The starting design was an antibody Fv directed at the SWIB/MDM2 domain of human SWI/SNF-related matrix-associated actin-dependent regulator of chromatin subfamily D member 1.

Target sequence: YQPPQFKLDPRLARLLGIHTQTRPVIIQALWQYIKTHKLQDPHEREFVICDKYLQQIFESQRMKFSEIPQRLHALLMP

Starting design: VH: EVTLKESGPALVKPTQTLTLTCTFSGFSLSTAGLAVGWIRQPPGKALEWLANINYNDNKYYNPSLKNRLTISKDTSKNQVVLTMTNMDPVDTATYYCARSDDLSIDVWGQGTMVTVSS VL: DIQMTQSPSSLSASVGDRVTITCLASEDVGIFLAWYQQKPGKAPKLLIYATEILKSGVPSRFSGSGSGTDYTLTISSLQPEDFATYYCQQFYDESLTFGGGTKVEIK

This is the structural model for those sequences.
């Protein structure tokens, strides 16, 4: 069994350096981006304070990391 | 205000088929990234994941029980149904319905106790 | 299938103690590990997802860490209401395996 792979929205692909991958790999890469750029809200650690790139991709200034699985639906093509 | 509630028989005889219904509110299973599933827990024992059904109708089963389990959904009724065949006394447990995404199970039902007794 | 081995199976500690619970995965599960708390007679509740992200409303004395195959739940200062059983669960593959649980008893 192989897990399904998805083609990423071009903006997200450029940000993460990934073009086609499984959902776990994509989610983990996004978390690594958030950690590396210190985008986690220090007072409410479930939240991400989006930088300008994440704001363009996810159309939000702030989001919960738990919302990312739902938000990825529009950014991934089977 | 997300809630899930399990319904079904409290008592099942060995070899019978168990049918459990999860009725939920506060969300739709048409929402991308969501799933509803079932977890059981025998008295005094560990949690055991049984099955999930995703918003896009993909179904996943615990490999050790796959031949006994069927999961389905009715999105218009906000219901998910689990069927488990050939029940045995070792299947006596509390059965939980729960909502999940790619990262966790974030909301659990209260559970329903199912006893399998000859 | 990914097996999750949780240790210890039980422990007893005093109020104020630092408590550490370990979960070992049979293969690399990345960030895809969640922790749950279950009190007697109640459904589990989510404490931590993505290894380290504390669910809103969960006290800050709870923390999670780990990577690869080794994961840790820590309670920095044990409180009387923390008497419960704790479970890990992997979300990396479709098997969604739980650990065997750790019962925490307060002296």
């Amino acid at each position: 069994y192989q897990p399904p792979q998805f083609k990423l929205d071009p903006r997200l692909a450029r940000l993460l350096g990934i073009h086609t991958q499984t959902r776990p790999v994509i989610i983990q890469a996004l978390w690594q981006y958030i950690k590396t750029h210190k985008l986690q809200d220090p007072h409410e650690r479930e939240f991400v304070i989006c930088d300008k790139y994440l704001q363009q991709i996810f159309e939000s200034q702030r989001m919960k990391f738990s919302e990312i699985p739902q938000r990825l639906h529009a950014l991934l093509m089977p | 205000e997300v809630t899930l509630k399990e319904s079904g028989p409290a008592l099942v005889k060995p070899t019978q088929t168990l049918t459990l219904t999860c009725t939920f509110s506060g969300f739709s299973l048409s929402t991308a990234g969501l799933a509803v599933g079932w977890i059981r827990q025998p008295p005094g024992k560990a949690l055991e994941w049984l099955a999930n059904i995703n918003y896009n109708d993909n179904k996943y089963y615990n490999p050790s029980l796959k031949n006994r389990l069927t999961i389905s959904k009715d999105t218009s009724k906000n219901q998910v149904v689990l069927t488990m065949t050939n029940m045995d006394p070792v299947d006596t447990a509390t059965y939980y319905c729960a909502r999940s995404d790619d990262l966790s199970i974030d909301v659990w039902g209260q559970g329903t106790m199912v006893t399998v007794s000859s | 299938d990914i097996q999750m081995t949780q240790s210890p199976s039980s422990l007893s500690a005093s109020v104020g103690d630092r408590v550490t619970i370990t979960c070992l995965a049979s293969e690399d599960v990345g960030i895809f590990l969640a922790w749950y708390q279950q009190k007697p007679g109640k459904a589990p509740k989510l404490l931590i997802y993505a290894t380290e992200i504390l669910k809103s409303g969960v006290p800050s004395r709870f923390s999670g860490s780990g990577s690869g195959t080794d994961y840790t739940l820590t309670i920095s200062s044990l409180q009387p209401e923390d008497f419960a059983t704790y479970y890990c669960q992997q979300f990396y593959d479709e098997s969604l395996t739980f650990g065997g649980g750790t019962k925490v008893e307060i002296k």

All structures and binding changes described here were predicted by computation, not observed in experiments. Residues are numbered sequentially along each chain, not by an antibody convention.

The Fv sat mainly against the target's helices. In CDR-H3, heavy-chain D102 formed a salt bridge with target R23, while heavy-chain L103 lay against target F65 and P69. Light-chain I31 and F32 covered target P24, I27, Q28, W31 and F65, and light-chain E52 paired with target K35. Around these contacts, the heavy chain reached target Q70 and H73, and the light chain reached the target's loop residues Y1 and E46.

## Trial 1

The first trial combined light-chain G30L, E52D and Y92F. G30 had grazed target Q28, E52 had met target W31 and K35, and Y92 had rested on target P24. With these substitutions, the complex was predicted to form far less readily, and the start remained the working design. No reliable pose emerged. The shorter aspartate may have failed to reach the lysine, but its effect was not isolated.

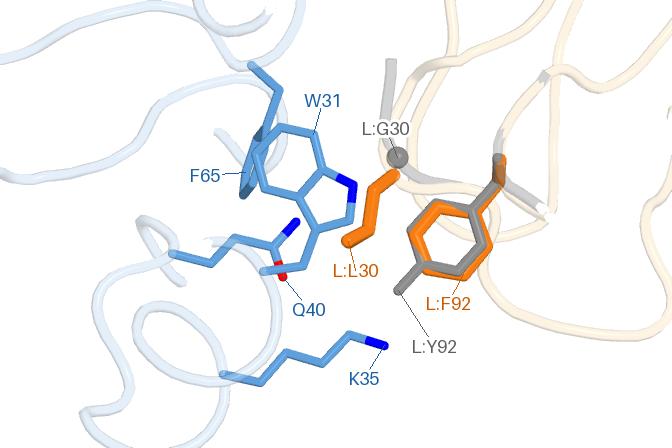
Light-chain G30L and Y92F with target W31, K35, Q40 and F65, the old binder overlaid on the new pose, with old side chains gray, new ones orange and target residues blue. Each close-up shows one of several predicted models, with close polar atoms joined by dashes; the description keeps to bonds found in a majority of the models.

## Trial 2

Heavy-chain A32G and L103F were joined by light-chain G30L and D93S. A32 had touched target H73, L103 target F65 and P69, and G30 the edge of target Q28; D93 had no steady partner. Predicted affinity was about unchanged, and the set was not kept.

The phenylalanine also reached target I27 and S66, and the leucine covered target P24, V25 and Q28. However, light-chain I31 lost its backbone hydrogen bond to target Q28, and the glycine gave up target H73. Gains and losses may have cancelled.

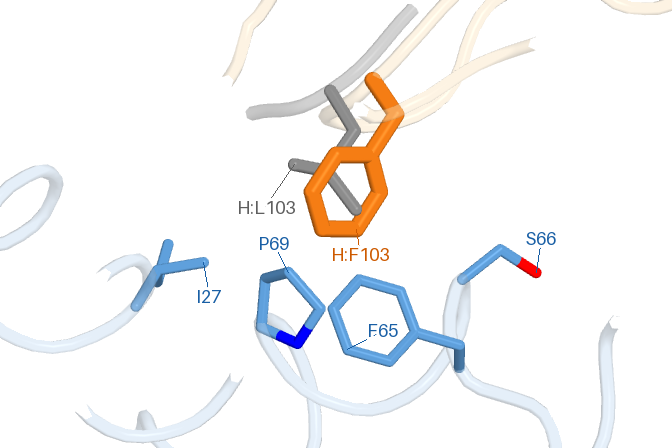
Heavy-chain L103F with target I27, F65, S66 and P69.

## Trial 3

Light-chain E52L replaced the glutamate that lay against target W31 and paired with target K35. Grafting it onto the working design greatly loosened the predicted grip, and it was dropped. Leucine still touched the tryptophan but could not form the salt bridge, and light-chain S56 lost its backbone hydrogen bond to target E46. Nonpolar contact apparently could not replace the charge.

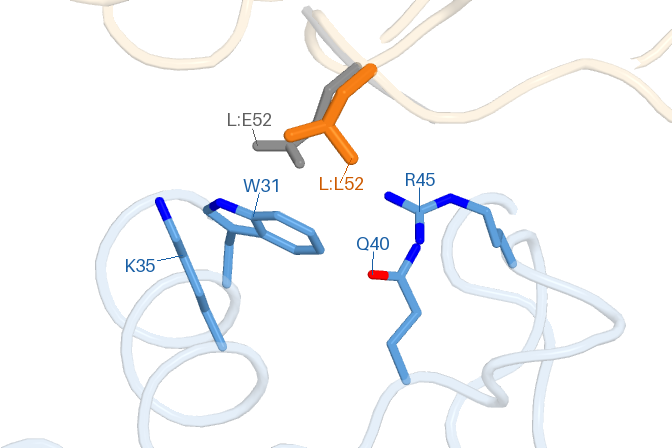
Light-chain E52L with target W31, K35, Q40 and R45.

## Trial 4

This trial made heavy-chain A32T and D102K with light-chain F32I and E94I. On the target, A32 had contacted H73; D102, R23, I27 and P69; F32, P24, I27 and Q28; and E94, Y1. Computed affinity worsened sharply, and the set was discarded. The pose was too uncertain to assign contacts, although repulsion between the new lysine and target R23 was a plausible contributor.

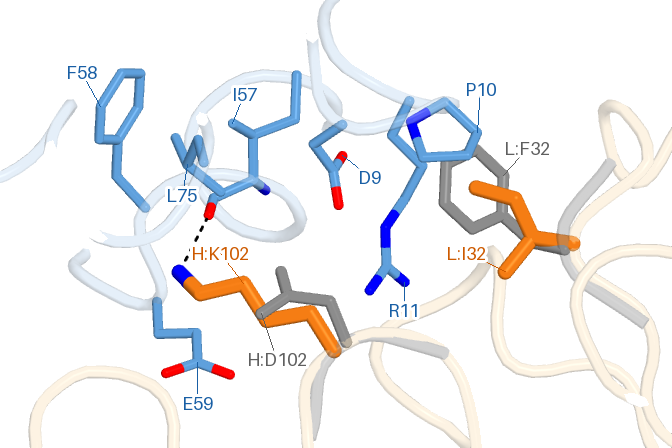
Heavy-chain D102K and light-chain F32I, the old binder overlaid on the new pose, with target D9, R11, F58 and E59.

## Trial 5

Heavy-chain A32P accompanied light-chain I53M, F91L and S95A. A32 had touched target H73, and I53 target W31, E46 and F65, while F91 and S95 made no lasting target contact. The substitutions rendered the Fv a stronger predicted binder, and all four entered the working design.

Proline kept the contact with target H73, methionine retained only target E46, and heavy-chain D101 settled against target P69. Light-chain Y49 and the backbone of light-chain S56 lost hydrogen bonds to target E46. These contacts did not readily explain the gain. Proline may have stiffened CDR-H1, or the CDR-L3 substitutions may have adjusted that loop.

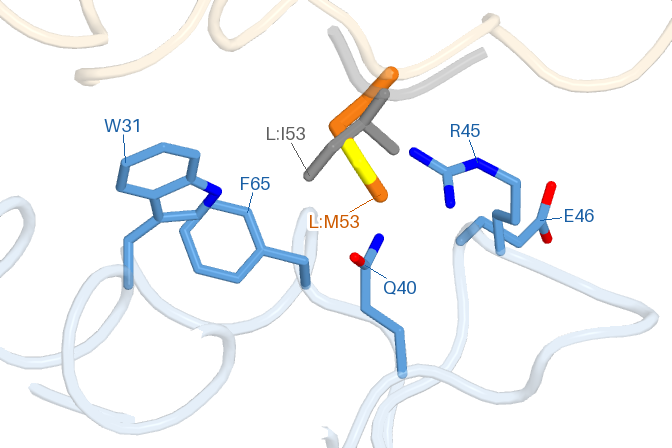
Light-chain I53M with target W31, Q40, R45, E46 and F65.

## Trial 6

Heavy-chain P32A and light-chain M53I and A95S restored starting residues, alongside light-chain L91A. P32 had contacted target H73 and M53 target E46; the others had no steady partner. The variant was expected to bind more loosely and was set aside.

Isoleucine regained target W31 and F65, while light-chain A50 lost target F65 and light-chain E94 lost target Y1. The result suggested that something in the previous set mattered, without identifying which residue.

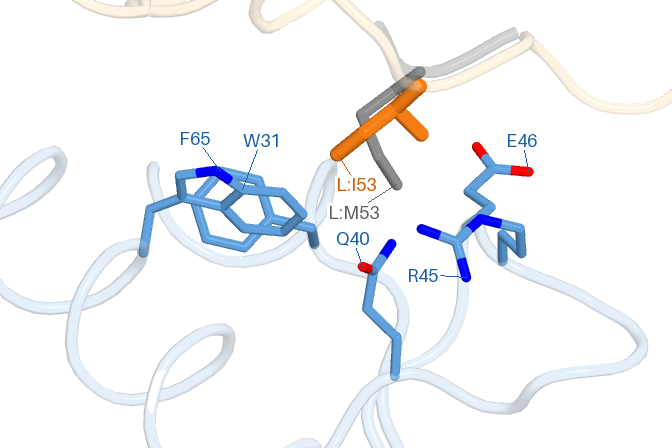
Light-chain M53I with target W31, Q40, R45, E46 and F65.

## Trial 7

Heavy-chain Y60F was tried with light-chain T51A, M53F and E94P. Y60 had brushed target Y1 and P4, M53 had touched target E46, and E94 target Y1; T51 had no regular contact. The modelled complex formed less readily, so the working design stood.

The ring at light-chain position 53 reached target W31, E46 and F65, but the proline left target Y1. Light-chain E52 also lost its bridge to target K35, and heavy-chain T31 lost target Q70. These losses may have outweighed the added packing.

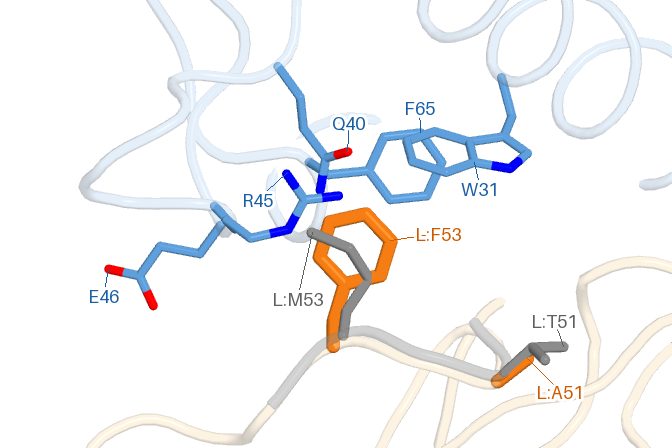
Light-chain M53F and T51A with target W31, Q40, R45, E46 and F65.

## Trial 8

Heavy-chain T31Q, D102W and L103M were combined with light-chain F32G. T31 had met target Q70, the CDR-H3 pair had engaged target R23, I27, F65 and P69, and F32 had covered target P24 and I27. The predicted outcome was a large loss of affinity, and nothing was retained. No dependable pose was found. Removing both an acid that paired with arginine and a ring that covered nonpolar surface probably contributed.

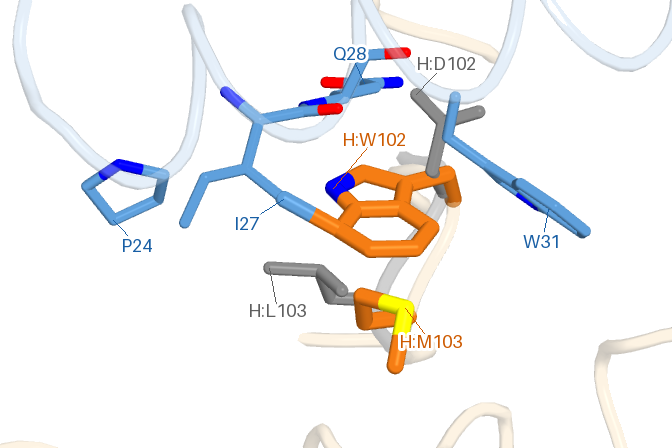
Heavy-chain D102W and L103M, the old binder overlaid on the new pose, with target P24, I27, Q28 and W31.

## Trial 9

Heavy-chain Y55N came with light-chain F32V and E52Y. In the working design, Y55 had skimmed target H73, F32 had lain on target P24 and I27, and E52 had paired with target K35 and R45. Adding the set greatly weakened the predicted grip, and it was rejected. The binder could not be placed with confidence. Loss of the glutamate was a likely factor, given trial 3, though the other substitutions could have added to it.

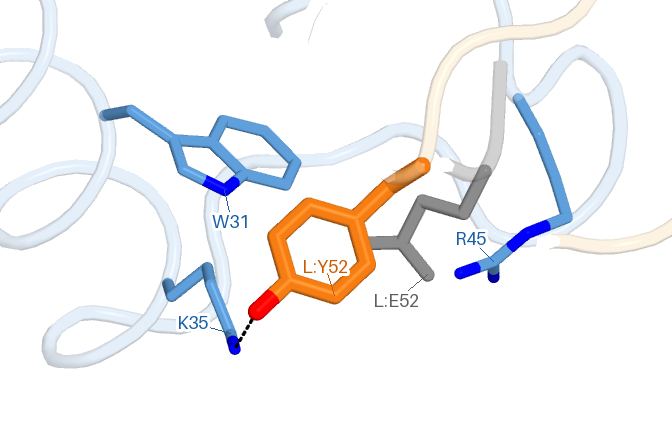
Light-chain E52Y with target W31, K35 and R45.

## Trial 10

Light-chain E52H alone replaced the partner of target K35 and R45. Computed affinity worsened, and glutamate stayed. Histidine lay against target W31 without the salt bridges. Like leucine, it offered packing but no negative charge, which supported the inference that this basic patch favored an acid.

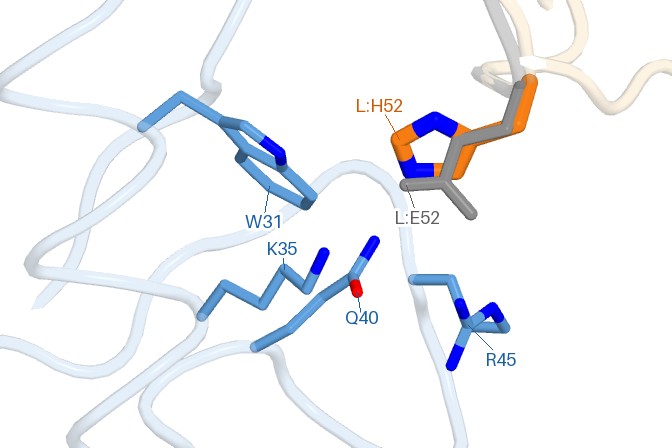
Light-chain E52H with target W31, K35, Q40 and R45.

## Trial 11

Heavy-chain Y55F and Y60F were paired with light-chain E94D. Y55 had lightly touched target H73, Y60 had grazed target Y1 and P4, and E94 had rested on target Y1. The substitutions made predicted binding slightly stronger and were carried forward.

Heavy-chain F55 sat more firmly against target H73, and light-chain D94 added a hydrogen bond to target Y1. Either could have supplied the small gain, which came with ring shape and charge preserved.

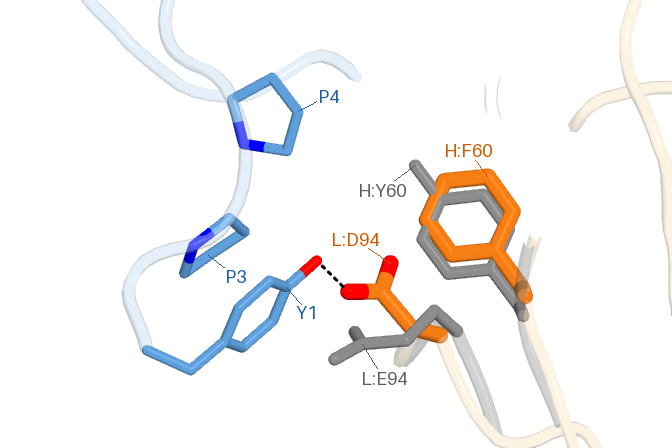
Light-chain E94D and heavy-chain Y60F with target Y1, P3 and P4.

## Trial 12

This trial made heavy-chain D102M and L103W with light-chain D94Y. D102 had bridged to target R23 and touched target I27 and P69, L103 had covered target F65 and P69, and D94 had hydrogen-bonded to target Y1. The variant was expected to bind far more loosely and was not adopted.

Methionine lay along target R23, P24, I27 and P69, while tryptophan spread across the neighboring surface and bonded to the backbone of target F65. Yet the salt bridge to target R23 and the hydrogen bond to target Y1 disappeared, as did the bridge from light-chain E52 to target K35. Broader packing apparently did not repay the lost polar interactions.

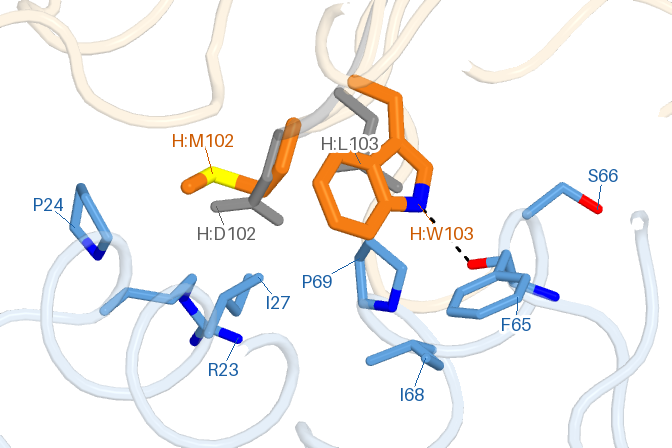
Heavy-chain L103W and D102M with target R23, P24, I27, F65, S66 and P69.

## Trial 13

Light-chain D93T changed a CDR-L3 residue with no persistent target contact. With threonine, the complex was predicted to form slightly more readily, and the substitution joined the working design. Threonine had no steady partner either, so contacts did not explain the gain. An indirect effect on loop shape or charge was possible.

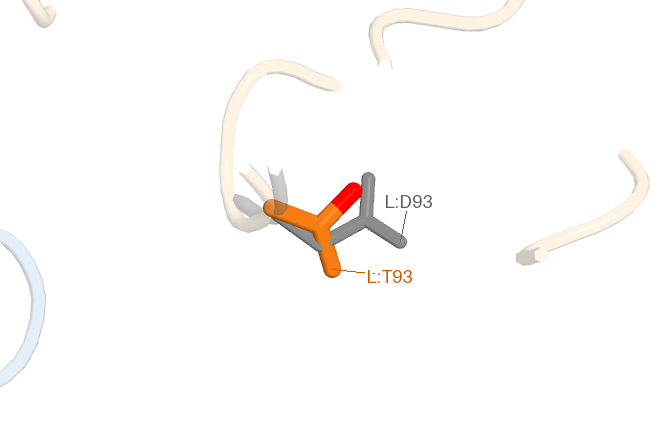
Light-chain D93T, with no target residue near enough to be drawn.

## Trial 14

Heavy-chain G33A, N54D and F55Y were tried with light-chain M53I. G33 had grazed target R23 and P69, N54 had no stable contact, F55 had met target H73, and M53 by now touched target W31 and E46. Predicted affinity hardly changed, and the working design was kept.

Alanine reached target P69, tyrosine kept target H73, and isoleucine added target F65. Light-chain Y49 also bonded to the backbone of target S66. Why these additions brought no net benefit was unclear.

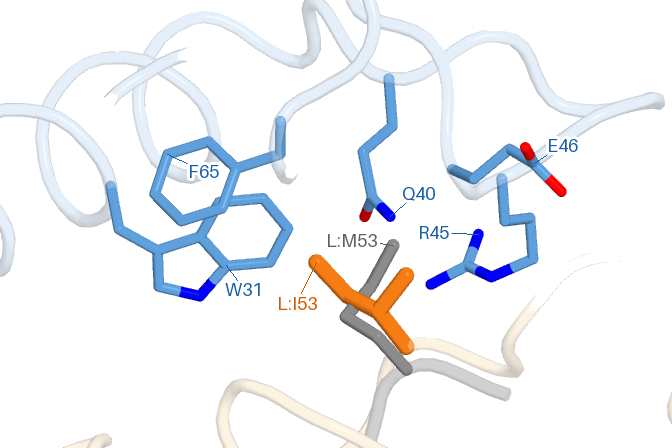
Light-chain M53I with target W31, Q40, R45, E46 and F65.

## Trial 15

Heavy-chain P32S and D102W accompanied light-chain I31H and Y92W. P32 had contacted target H73, D102 target R23, I27 and P69, and Y92 target P24. I31 had nestled among target Q28, W31 and F65. Grafting the set onto the working design greatly loosened its modelled grip, and it was abandoned. No trustworthy pose resulted. The lost charge, the bulky tryptophans or a polar ring in a largely nonpolar site could each have contributed.

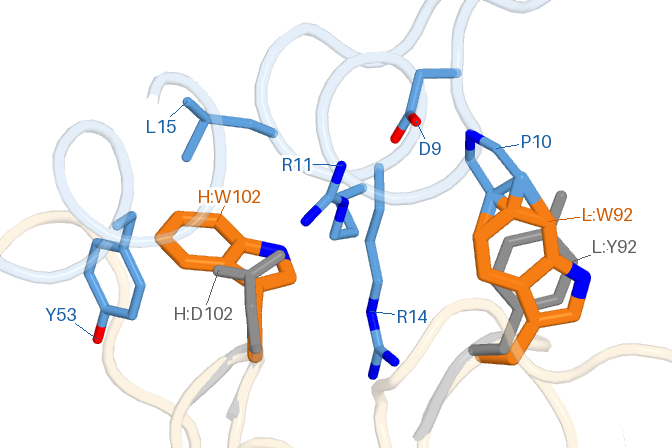
Heavy-chain D102W and light-chain Y92W, the old binder overlaid on the new pose, with target D9, R11, R14, L15 and Y53.

## Trial 16

Heavy-chain P32S and G33Y were combined with light-chain Y92V and D94K. P32 had touched target H73, G33 had skimmed target R23 and P69, Y92 had rested on target P24, and D94 had bonded to target Y1. Computed affinity worsened, and the set was not kept.

Serine hydrogen-bonded to target H73 and tyrosine reached target P69 and Q70, but heavy-chain F55 lost target H73. Valine and lysine only brushed target P24 and Y1, respectively. Weaker CDR-L3 contacts may have outweighed the additions in CDR-H1.

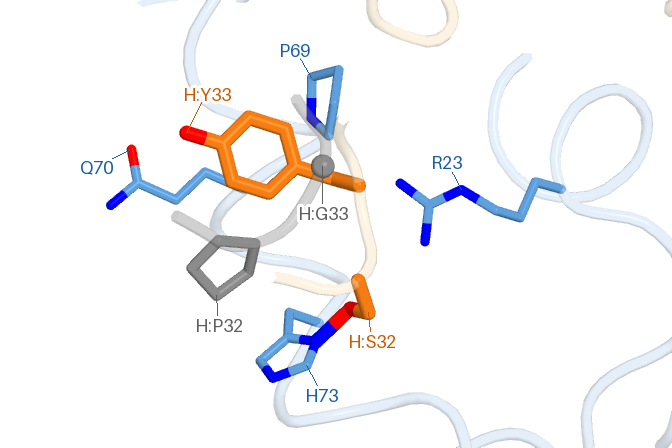
Heavy-chain G33Y and P32S with target R23, P69, Q70 and H73.

## The resulting design

The best design was the one from trial 13: VH: EVTLKESGPALVKPTQTLTLTCTFSGFSLSTPGLAVGWIRQPPGKALEWLANINFNDNKFYNPSLKNRLTISKDTSKNQVVLTMTNMDPVDTATYYCARSDDLSIDVWGQGTMVTVSS VL: DIQMTQSPSSLSASVGDRVTITCLASEDVGIFLAWYQQKPGKAPKLLIYATEMLKSGVPSRFSGSGSGTDYTLTISSLQPEDFATYYCQQLYTDALTFGGGTKVEIK

It carried heavy-chain A32P, Y55F and Y60F and light-chain I53M, F91L, D93T, E94D and S95A. Its interface was modelled with confidence, and it was predicted to bind far better than the start.

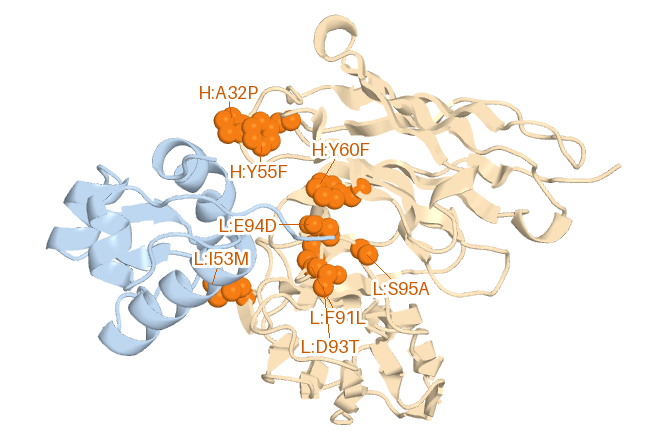
The whole final complex, with the target pale blue, the binder pale orange and side chains that differ from the start as orange spheres.

The predictions favored a nonpolar center flanked by acids. The clearest case, supported by single substitutions, was glutamate at light-chain position 52, facing target K35. Aspartate at heavy-chain position 102, facing target R23, also appeared important, although it was only ever replaced alongside other residues. Between them, heavy-chain L103 and light-chain I31, F32 and Y92 supplied aliphatic and aromatic surface for target P24, I27, W31, F65 and P69.

Predicted gains came from modest changes around this core. Favored combinations placed heavy-chain P32 and F55 against target H73, light-chain M53 by target W31 and E46, and light-chain D94 within hydrogen-bonding reach of target Y1. Only the slight benefit of light-chain T93 was isolated. The predictions argued against removing either flanking acid, against sets that shrank light-chain F32, and against adding bulk at the expense of salt bridges.